Designing a minibinder against a Spongiibacteraceae polyketide cyclase

The target is a polyketide cyclase/dehydrase and lipid transport protein from Spongiibacteraceae, possibly a single domain of it.

Target sequence: MIIATFIDNGWTRKMVNVHLARDFDIAADKVWALLEDFGNISWAPGIDKTEVIGEGVGMTRRLHIAGMEPIDEVLTAMDKSAMTFSYNIPRGIPMPVTDYSANAKVTPLGEGRCHVDWYGRAEPVGISEKELGAMLTGTYEMLLQWIHDHLTAA

Starting binder, the initial baseline: MTKEEVLKEFLEKLKKMNKGALEMYRGNPAFMKAMFRYQARADGVEITEEEAEEMYERIKEALKKLLEER

The predicted pose of the binder on its target:
């Protein structure tokens, strides 16, 4: 089978793509309410300070973690009815990558349950595709657990 | 630099990290191991996946102690 590649230099990139999903015993609207408030990153522990720049698509959440350069996460798309959003990290990404972007989707499962998908992609810089895949997988496992723990805390 | 020296350098960097950054490493071993190997390569030292796994126990113990101090 031959896969037609239209250009050697534009649309074909060596991107690592990662997908992680988790079912929650938490209603979709509760998970989405947390995630749609892009400027509120309080569900992720270990951030010393967050600055919110702008509103809506194009807004930045600037994350300060002592000992690191600030991380700028920029909202690039949001569809509230589909419960999806996308973001990139144009500055301060704490991984040896370029062109990082991610998106997430919340899907109702009924009876106070939901399914959360998290997708990420990046081009590795100085690390293998396997290493980057493992890094992103572990990152998304961790953030999905943080979301769960935040929403179930007493 | 030797492999032991790059590991020692990495451990010194951990001491300067705050609780949140240390928790990120503790919660994501694959991330931490990849960062260790990447930083070693910048110093001209190739650490294999197997070597990083062997050194991981030392890094994990250091993380535990540093987090207990916070």
């Amino acid at each position: 089978m031959i896969i037609a590649t239209f250009i050697d230099n534009g649309w074909t990139r060596k991107m690592v793509n990662v997908h992680l999903a988790r079912d929650f015993d938490i209603a979709a609207d509760k998970v989405w309410a947390l995630l749609e408030d892009f400027g509120n990153i309080s569900w992720a522990p270990g951030i010393d300070k967050t600055e919110v720049i702008g509103e809506g698509v194009g807004m930045t959440r600037r994350l300060h973690i002592a000992g690191m350069e600030p991380i700028d996460e920029v909202l690039t798309a949001m569809d509230k009815s589909a419960m999806t959003f996308s973001y990139n990290i144009p500055r301060g990404i704490p991984m040896p990558v370029t062109d990082y972007s991610a998106n997430a989707k919340v899907t109702p499962l009924g009876e106070g349950r939901c399914h959360v998908d998290w997708y990420g992609r990046a081009e590795p810089v100085g690390i293998s595709e396997k290493e980057l895949g493992a890094m992103l997988t572990g990152t998304y496992e961790m953030l999905l657990q943080w979301i769960h723990d935040h929403l179930t805390a007493a | 630099m030797t492999k032991e020296e790059v590991l020692k350098e990495f451990l010194e960097k951990l001491k300067k990290m705050n609780k949140g950054a240390l928790e990120m490493y503790r919660g994501n071993p694959a991330f931490m191991k990849a960062m260790f190997r990447y930083q070693a390569r910048a110093d001209g030292v190739e650490i294999t996946e197997e070597e990083a796994e062997e050194m991981y126990e030392r890094i994990k113990e250091a993380l535990k102690k540093l987090l207990e101090e916070r």

All structures and binding outcomes here are computed, and none has been measured in an experiment.

1. What do the binder mutations M24->K and G27->P do to binding? They are predicted to impair it. M24, in the second helix, grazes the target's M142 and W146, and neighboring G27 grazes M142. The variant cannot be placed reliably on the target. A charge beside hydrophobic residues and a proline within a helix are both plausible liabilities, but their effects cannot be separated.

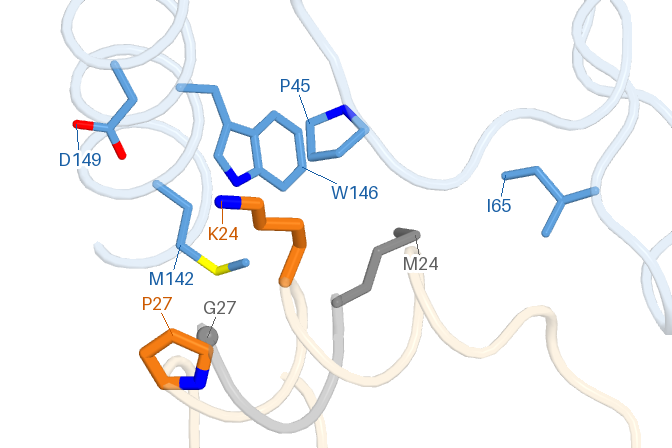
M24->K and G27->P near the target's M142 and W146, with old side chains gray, new ones orange and target residues blue. Each close-up shows one of several predicted models, with close polar atoms joined by dashes; some don't hold up in repeat predictions, and the text doesn't count them.

2. Could Y38->E boost the binder's affinity? No, predicted binding stays about level. In the binder's third helix, Y38 lies against the target's loop residues P96, G126 and I127, while glutamate keeps only P96. Small shifts elsewhere, such as binder M35 reaching the target's P94, may compensate. The baseline keeps tyrosine.

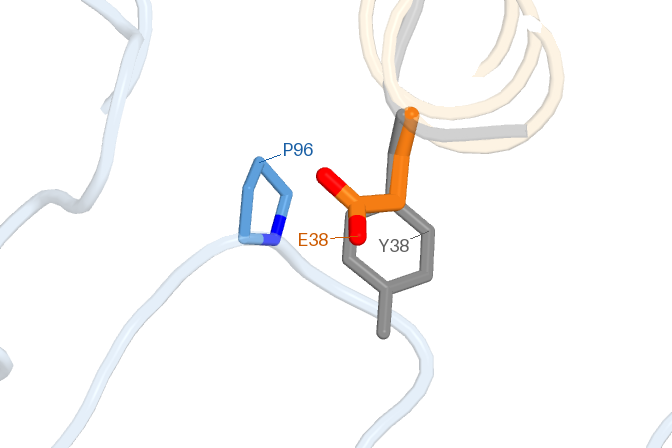
Y38->E beside the target's P96, with the old binder laid onto the new pose.

3. How does A34->Q affect the favorability of binding? It goes down in the prediction. The binder's A34, in the third helix, sits at the edge of contact with the target's I127, E131 and M135. With glutamine, no dependable binding arrangement emerges, which suggests that this space is too tight for a long polar side chain.

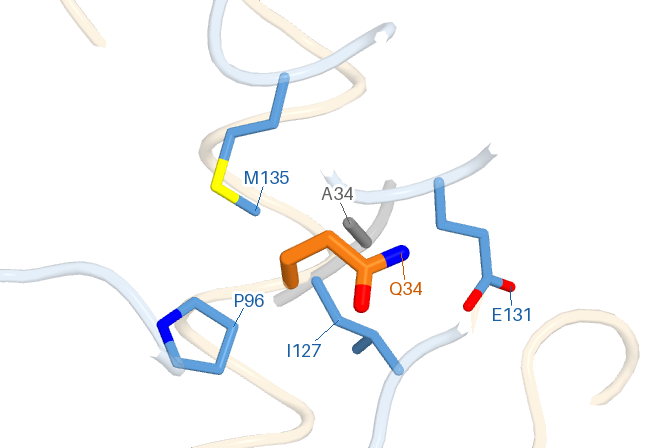
A34->Q among the target's P96, I127, E131 and M135.

4. Does Y38->S improve, impair or maintain binding? It likely maintains it. Like glutamate, serine retains the target's P96 and gives up G126 and I127, although binder A34 now reaches I127. Two very different replacements are tolerated, so the aromatic ring appears dispensable. The baseline is unchanged.

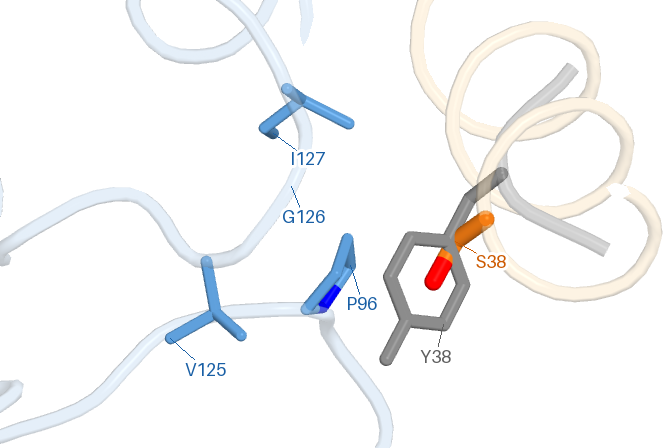
Y38->S near the target's P96, V125, G126 and I127.

5. Is the M17->H variant a weaker or stronger partner for the target? Stronger, the prediction says. M17, in the loop after the binder's first helix, has no lasting contact, whereas histidine rests against the target's M68. Next door, binder N18 gains a hydrogen bond to the backbone of the target's G46. The ring probably helps seat this loop, and the variant becomes the baseline.

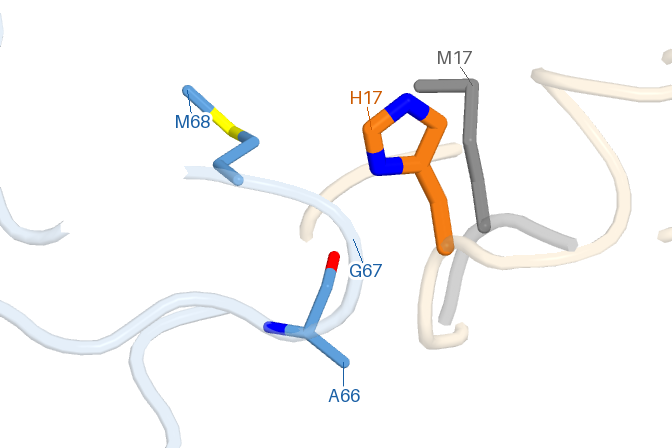
M17->H beside the target's A66, G67 and M68.

6. What does F31->L do to binding? It leaves predicted binding roughly unchanged. In the binder's third helix, F31 nestles against the target's M95 and M135. Leucine holds only M135, but binder M35 picks up M95. A smaller hydrophobic side chain seems adequate here, though the baseline keeps phenylalanine.

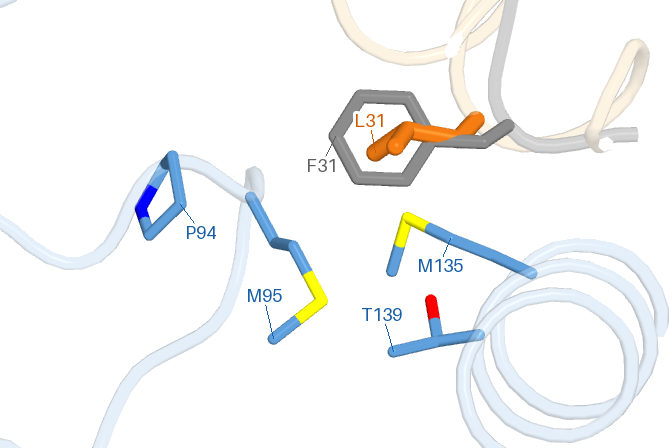
F31->L near the target's P94, M95, M135 and T139.

7. Could F31->Q raise affinity? No, it likely reduces it. Glutamine still meets the target's M135 and forms a hydrogen bond to the backbone of P94, but loses M95. Since leucine also loses M95 without harm, polarity is the likelier problem: the new bond may not repay the cost of taking an amide out of water and placing it by methionines.

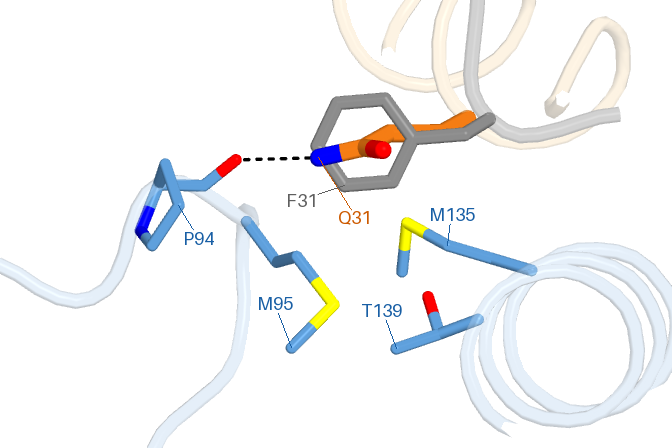
F31->Q near the target's P94, M95, M135 and T139.

8. How do G20->H and A21->S together affect the favorability of binding? The computed favorability falls. Both sit in the binder's second helix. Glycine only skims the target's G46, while histidine presses against P45 and G46; serine, like alanine, just brushes I65. Meanwhile binder N18 loses its hydrogen bond to the target's D48. That loss may outweigh the added contact, though neither mutation can be singled out.

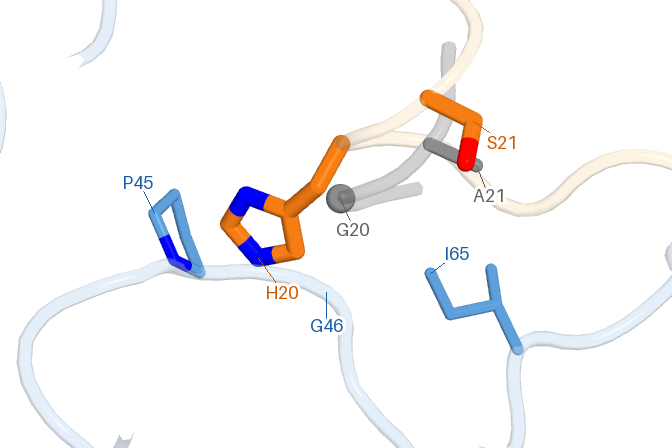
G20->H and A21->S by the target's P45, G46 and I65.

9. Does A30->V improve, impair or maintain binding? It is predicted to impair it severely. A30, early in the binder's third helix, sits directly against the target's helical A134, and the valine variant has no credible placement. An alanine facing an alanine lets two helices approach closely, so a branched side chain probably wedges them apart.

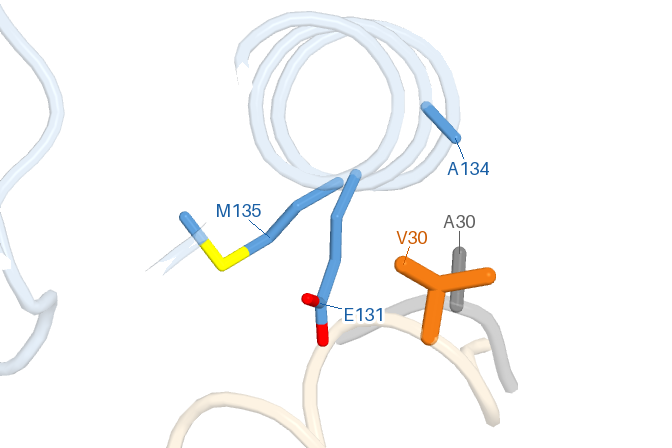
A30->V facing the target's E131, A134 and M135.

10. Is the N28->K variant a weaker or stronger partner? Much weaker, by prediction. From the loop before the binder's third helix, N28 lies over the target's G138 and hydrogen-bonds to T139 and the backbone of M135. With lysine, the complex cannot be modelled with confidence. A long, charged chain is unlikely to reproduce the bonds of a compact amide that both donates and accepts them.

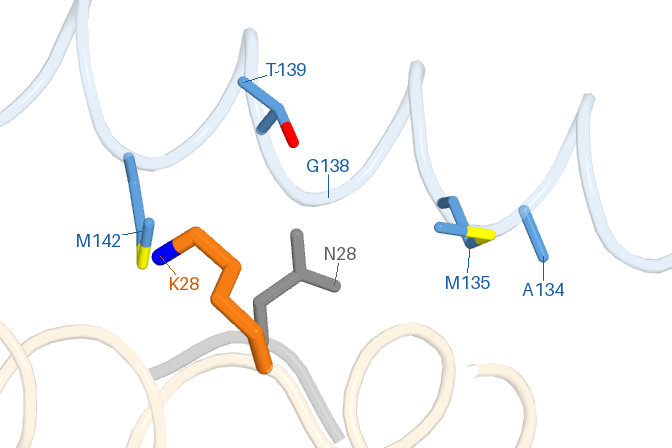
N28->K near the target's M135, G138 and T139, with the variant laid onto the earlier design's pose.

11. What does F31->M do to binding? Predicted binding hardly moves, and F31 stays in the baseline. Methionine preserves contact with the target's M95 and M135. Binder A34 and M35 shed the same contacts as in the glutamine variant, so those losses alone do not explain glutamine's result. Hydrophobic character seems to matter more than shape at position 31.

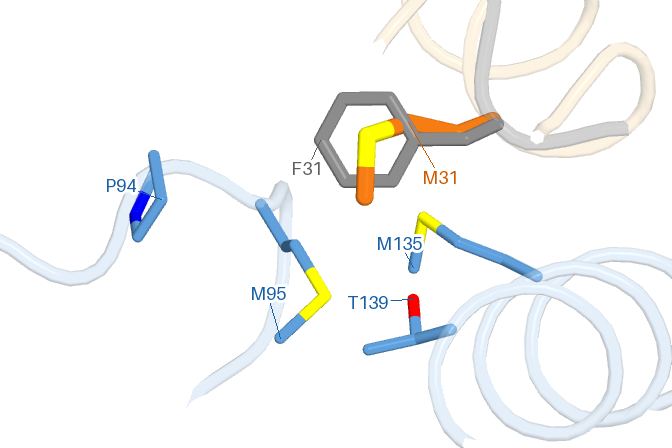
F31->M near the target's P94, M95, M135 and T139.

12. Could N28->D with Y38->V boost affinity? No, the pair likely reduces it sharply. Aspartate still bonds to the target's T139, adding its backbone, and touches G138 and M142, but the bond to the M135 backbone disappears. Valine keeps only P96, a pattern already tolerated at position 38. Suspicion therefore falls on aspartate, which cannot donate a hydrogen bond to a backbone carbonyl, although it is not tested alone.

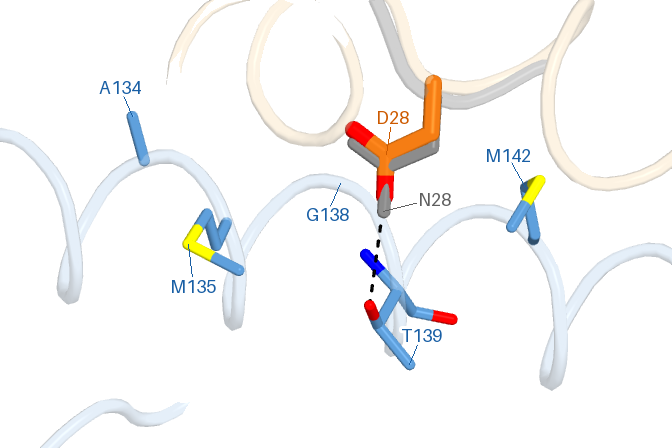
N28->D near the target's M135, G138, T139 and M142.

13. How does M24->F affect the favorability of binding? It goes up in the model. In the current baseline, binder M24 leans on the target's M142 and W146. Phenylalanine keeps both and extends to T139. A broad, rigid ring probably covers this largely hydrophobic helix face better than a flexible chain does. F24 joins H17 in the baseline.

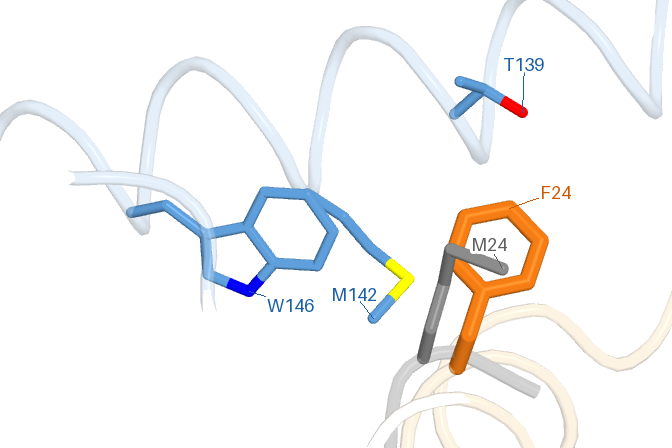
M24->F against the target's T139, M142 and W146.

14. Do F24->P and Y38->M improve, impair or maintain binding? A large impairment is predicted. Proline retains the target's W146 but abandons T139 and M142, and may distort the binder's second helix. Methionine at 38 touches only P96, and binder A34 and M35 slip off the target's M135. Given the earlier tolerance at 38, proline is the likelier cause, but the pairing leaves that unproven.

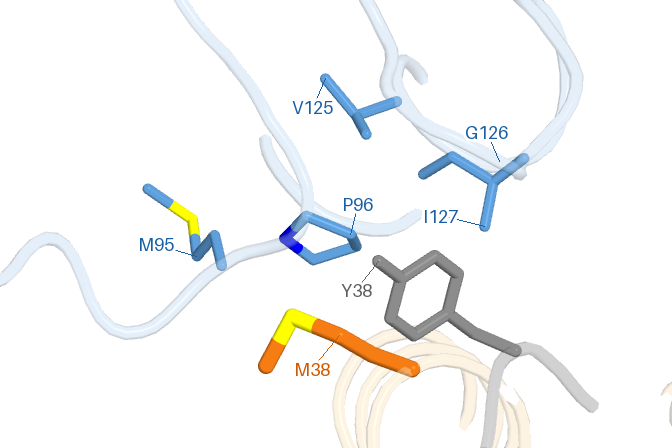
Y38->M near the target's M95, P96, G126 and I127.

15. Is the variant with A30->G and R41->K a weaker or stronger partner? Weaker, it is predicted. Both mutations loosen contacts from the binder's third helix. Glycine lacks the methyl group that meets the target's A134, leaving only faint contact with A134 and M135. Lysine stays near the target's G126 but loses arginine's hydrogen bond to its backbone. Either change could be responsible.

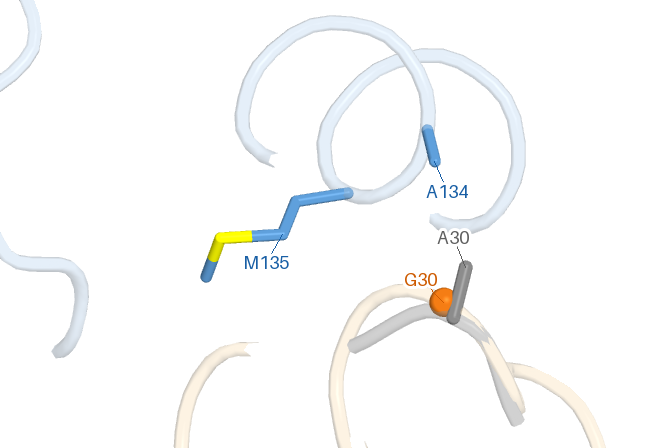
A30->G opposite the target's A134 and M135.

16. What does L11->K do to binding? It enhances predicted binding. Position 11 lies in the binder's first helix, and neither leucine nor lysine has a consistent contact with the target, so the contacts do not explain the gain. An indirect effect on the binder's own fold or charge is possible. K11 is carried into the baseline.

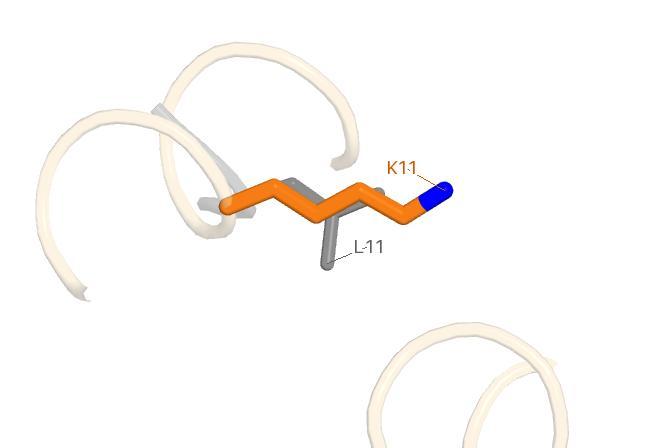
L11->K, with no target residue close enough to be drawn.

17. Could A21->I boost affinity? No, predicted binding declines. Isoleucine turns the binder's glancing touch on the target's I65 into firm contact, yet binder N18 loses its hydrogen bond to D48. The same bond vanishes with G20->H and A21->S, suggesting that extra bulk in this part of the second helix displaces the neighboring loop.

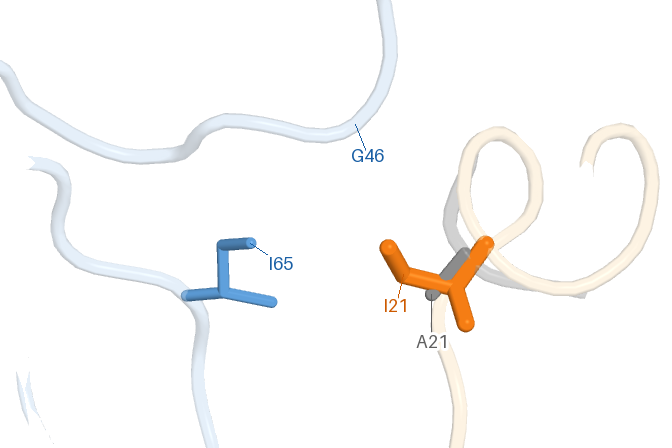
A21->I near the target's G46 and I65.

18. How do M32->V and Y38->K affect the favorability of binding? The prediction has it rising, and both enter the baseline. Position 32, in the binder's third helix, makes no sustained target contact before or after. Lysine at 38 trades the target's G126 and I127 for P94 and M95 while keeping P96, plausibly by laying its hydrocarbon stem along that loop. Farther away, binder K16 meets the target's A66, and H17 gains I65 and a hydrogen bond to the A66 backbone. Neither mutation is tested alone, so the credit belongs to the pair.

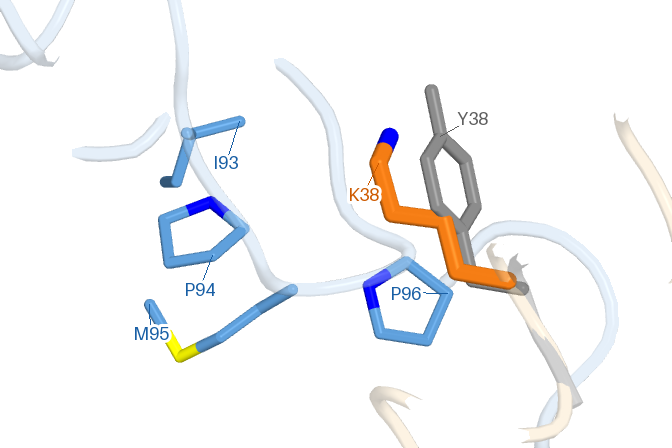
Y38->K along the target's I93, P94, M95 and P96, with the old binder laid onto the new pose.

The best design overall carries L11->K, M17->H, M24->F, M32->V and Y38->K. Its modelled interface is confident, and its predicted binding is far better than that of the starting binder.

Final binder: MTKEEVLKEFKEKLKKHNKGALEFYRGNPAFVKAMFRKQARADGVEITEEEAEEMYERIKEALKKLLEER

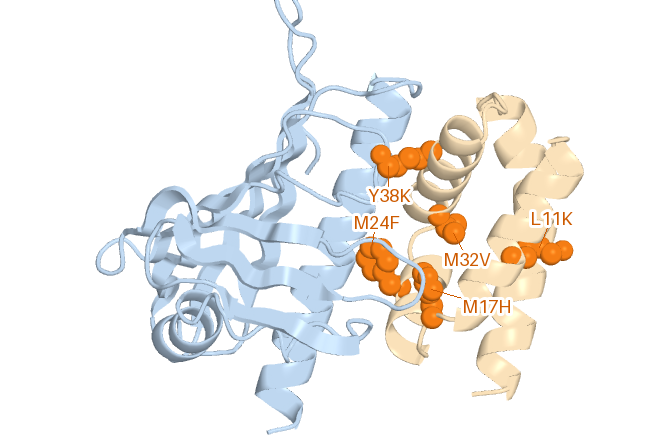
The whole final complex, with the target pale blue, the binder pale orange and side chains that differ from the start as orange spheres.

What does this target want from a binder? Along the target's helix from E131 to W146, the predictions favor an aromatic ring at binder position 24 to cover T139, M142 and W146, and asparagine at 28 to hydrogen-bond with T139. They favor alanine at 30 and 34, where space appears limited, and a hydrophobic residue at 31 by the target's M95 and M135, with phenylalanine, leucine and methionine faring alike. Binder R37 keeps a salt bridge to the target's E131, though it is never varied.

At the target's loops, the predictions favor histidine at binder position 17 against I65, A66 and M68, and a small residue at 21 that lets N18 keep its bond to D48. Position 38 is permissive, with lysine along the target's P94 to P96 in the best design, alongside V32. Lysine at 11 is also favored, without a direct contact.

The predictions disfavor larger side chains at binder positions 21, 30 and 34, glutamine at 31 and lysine at 28. On the less certain evidence of paired mutations, they also argue against aspartate at 28 and proline in the second helix. An added contact is not necessarily a gain, especially when it comes with the loss of an existing hydrogen bond.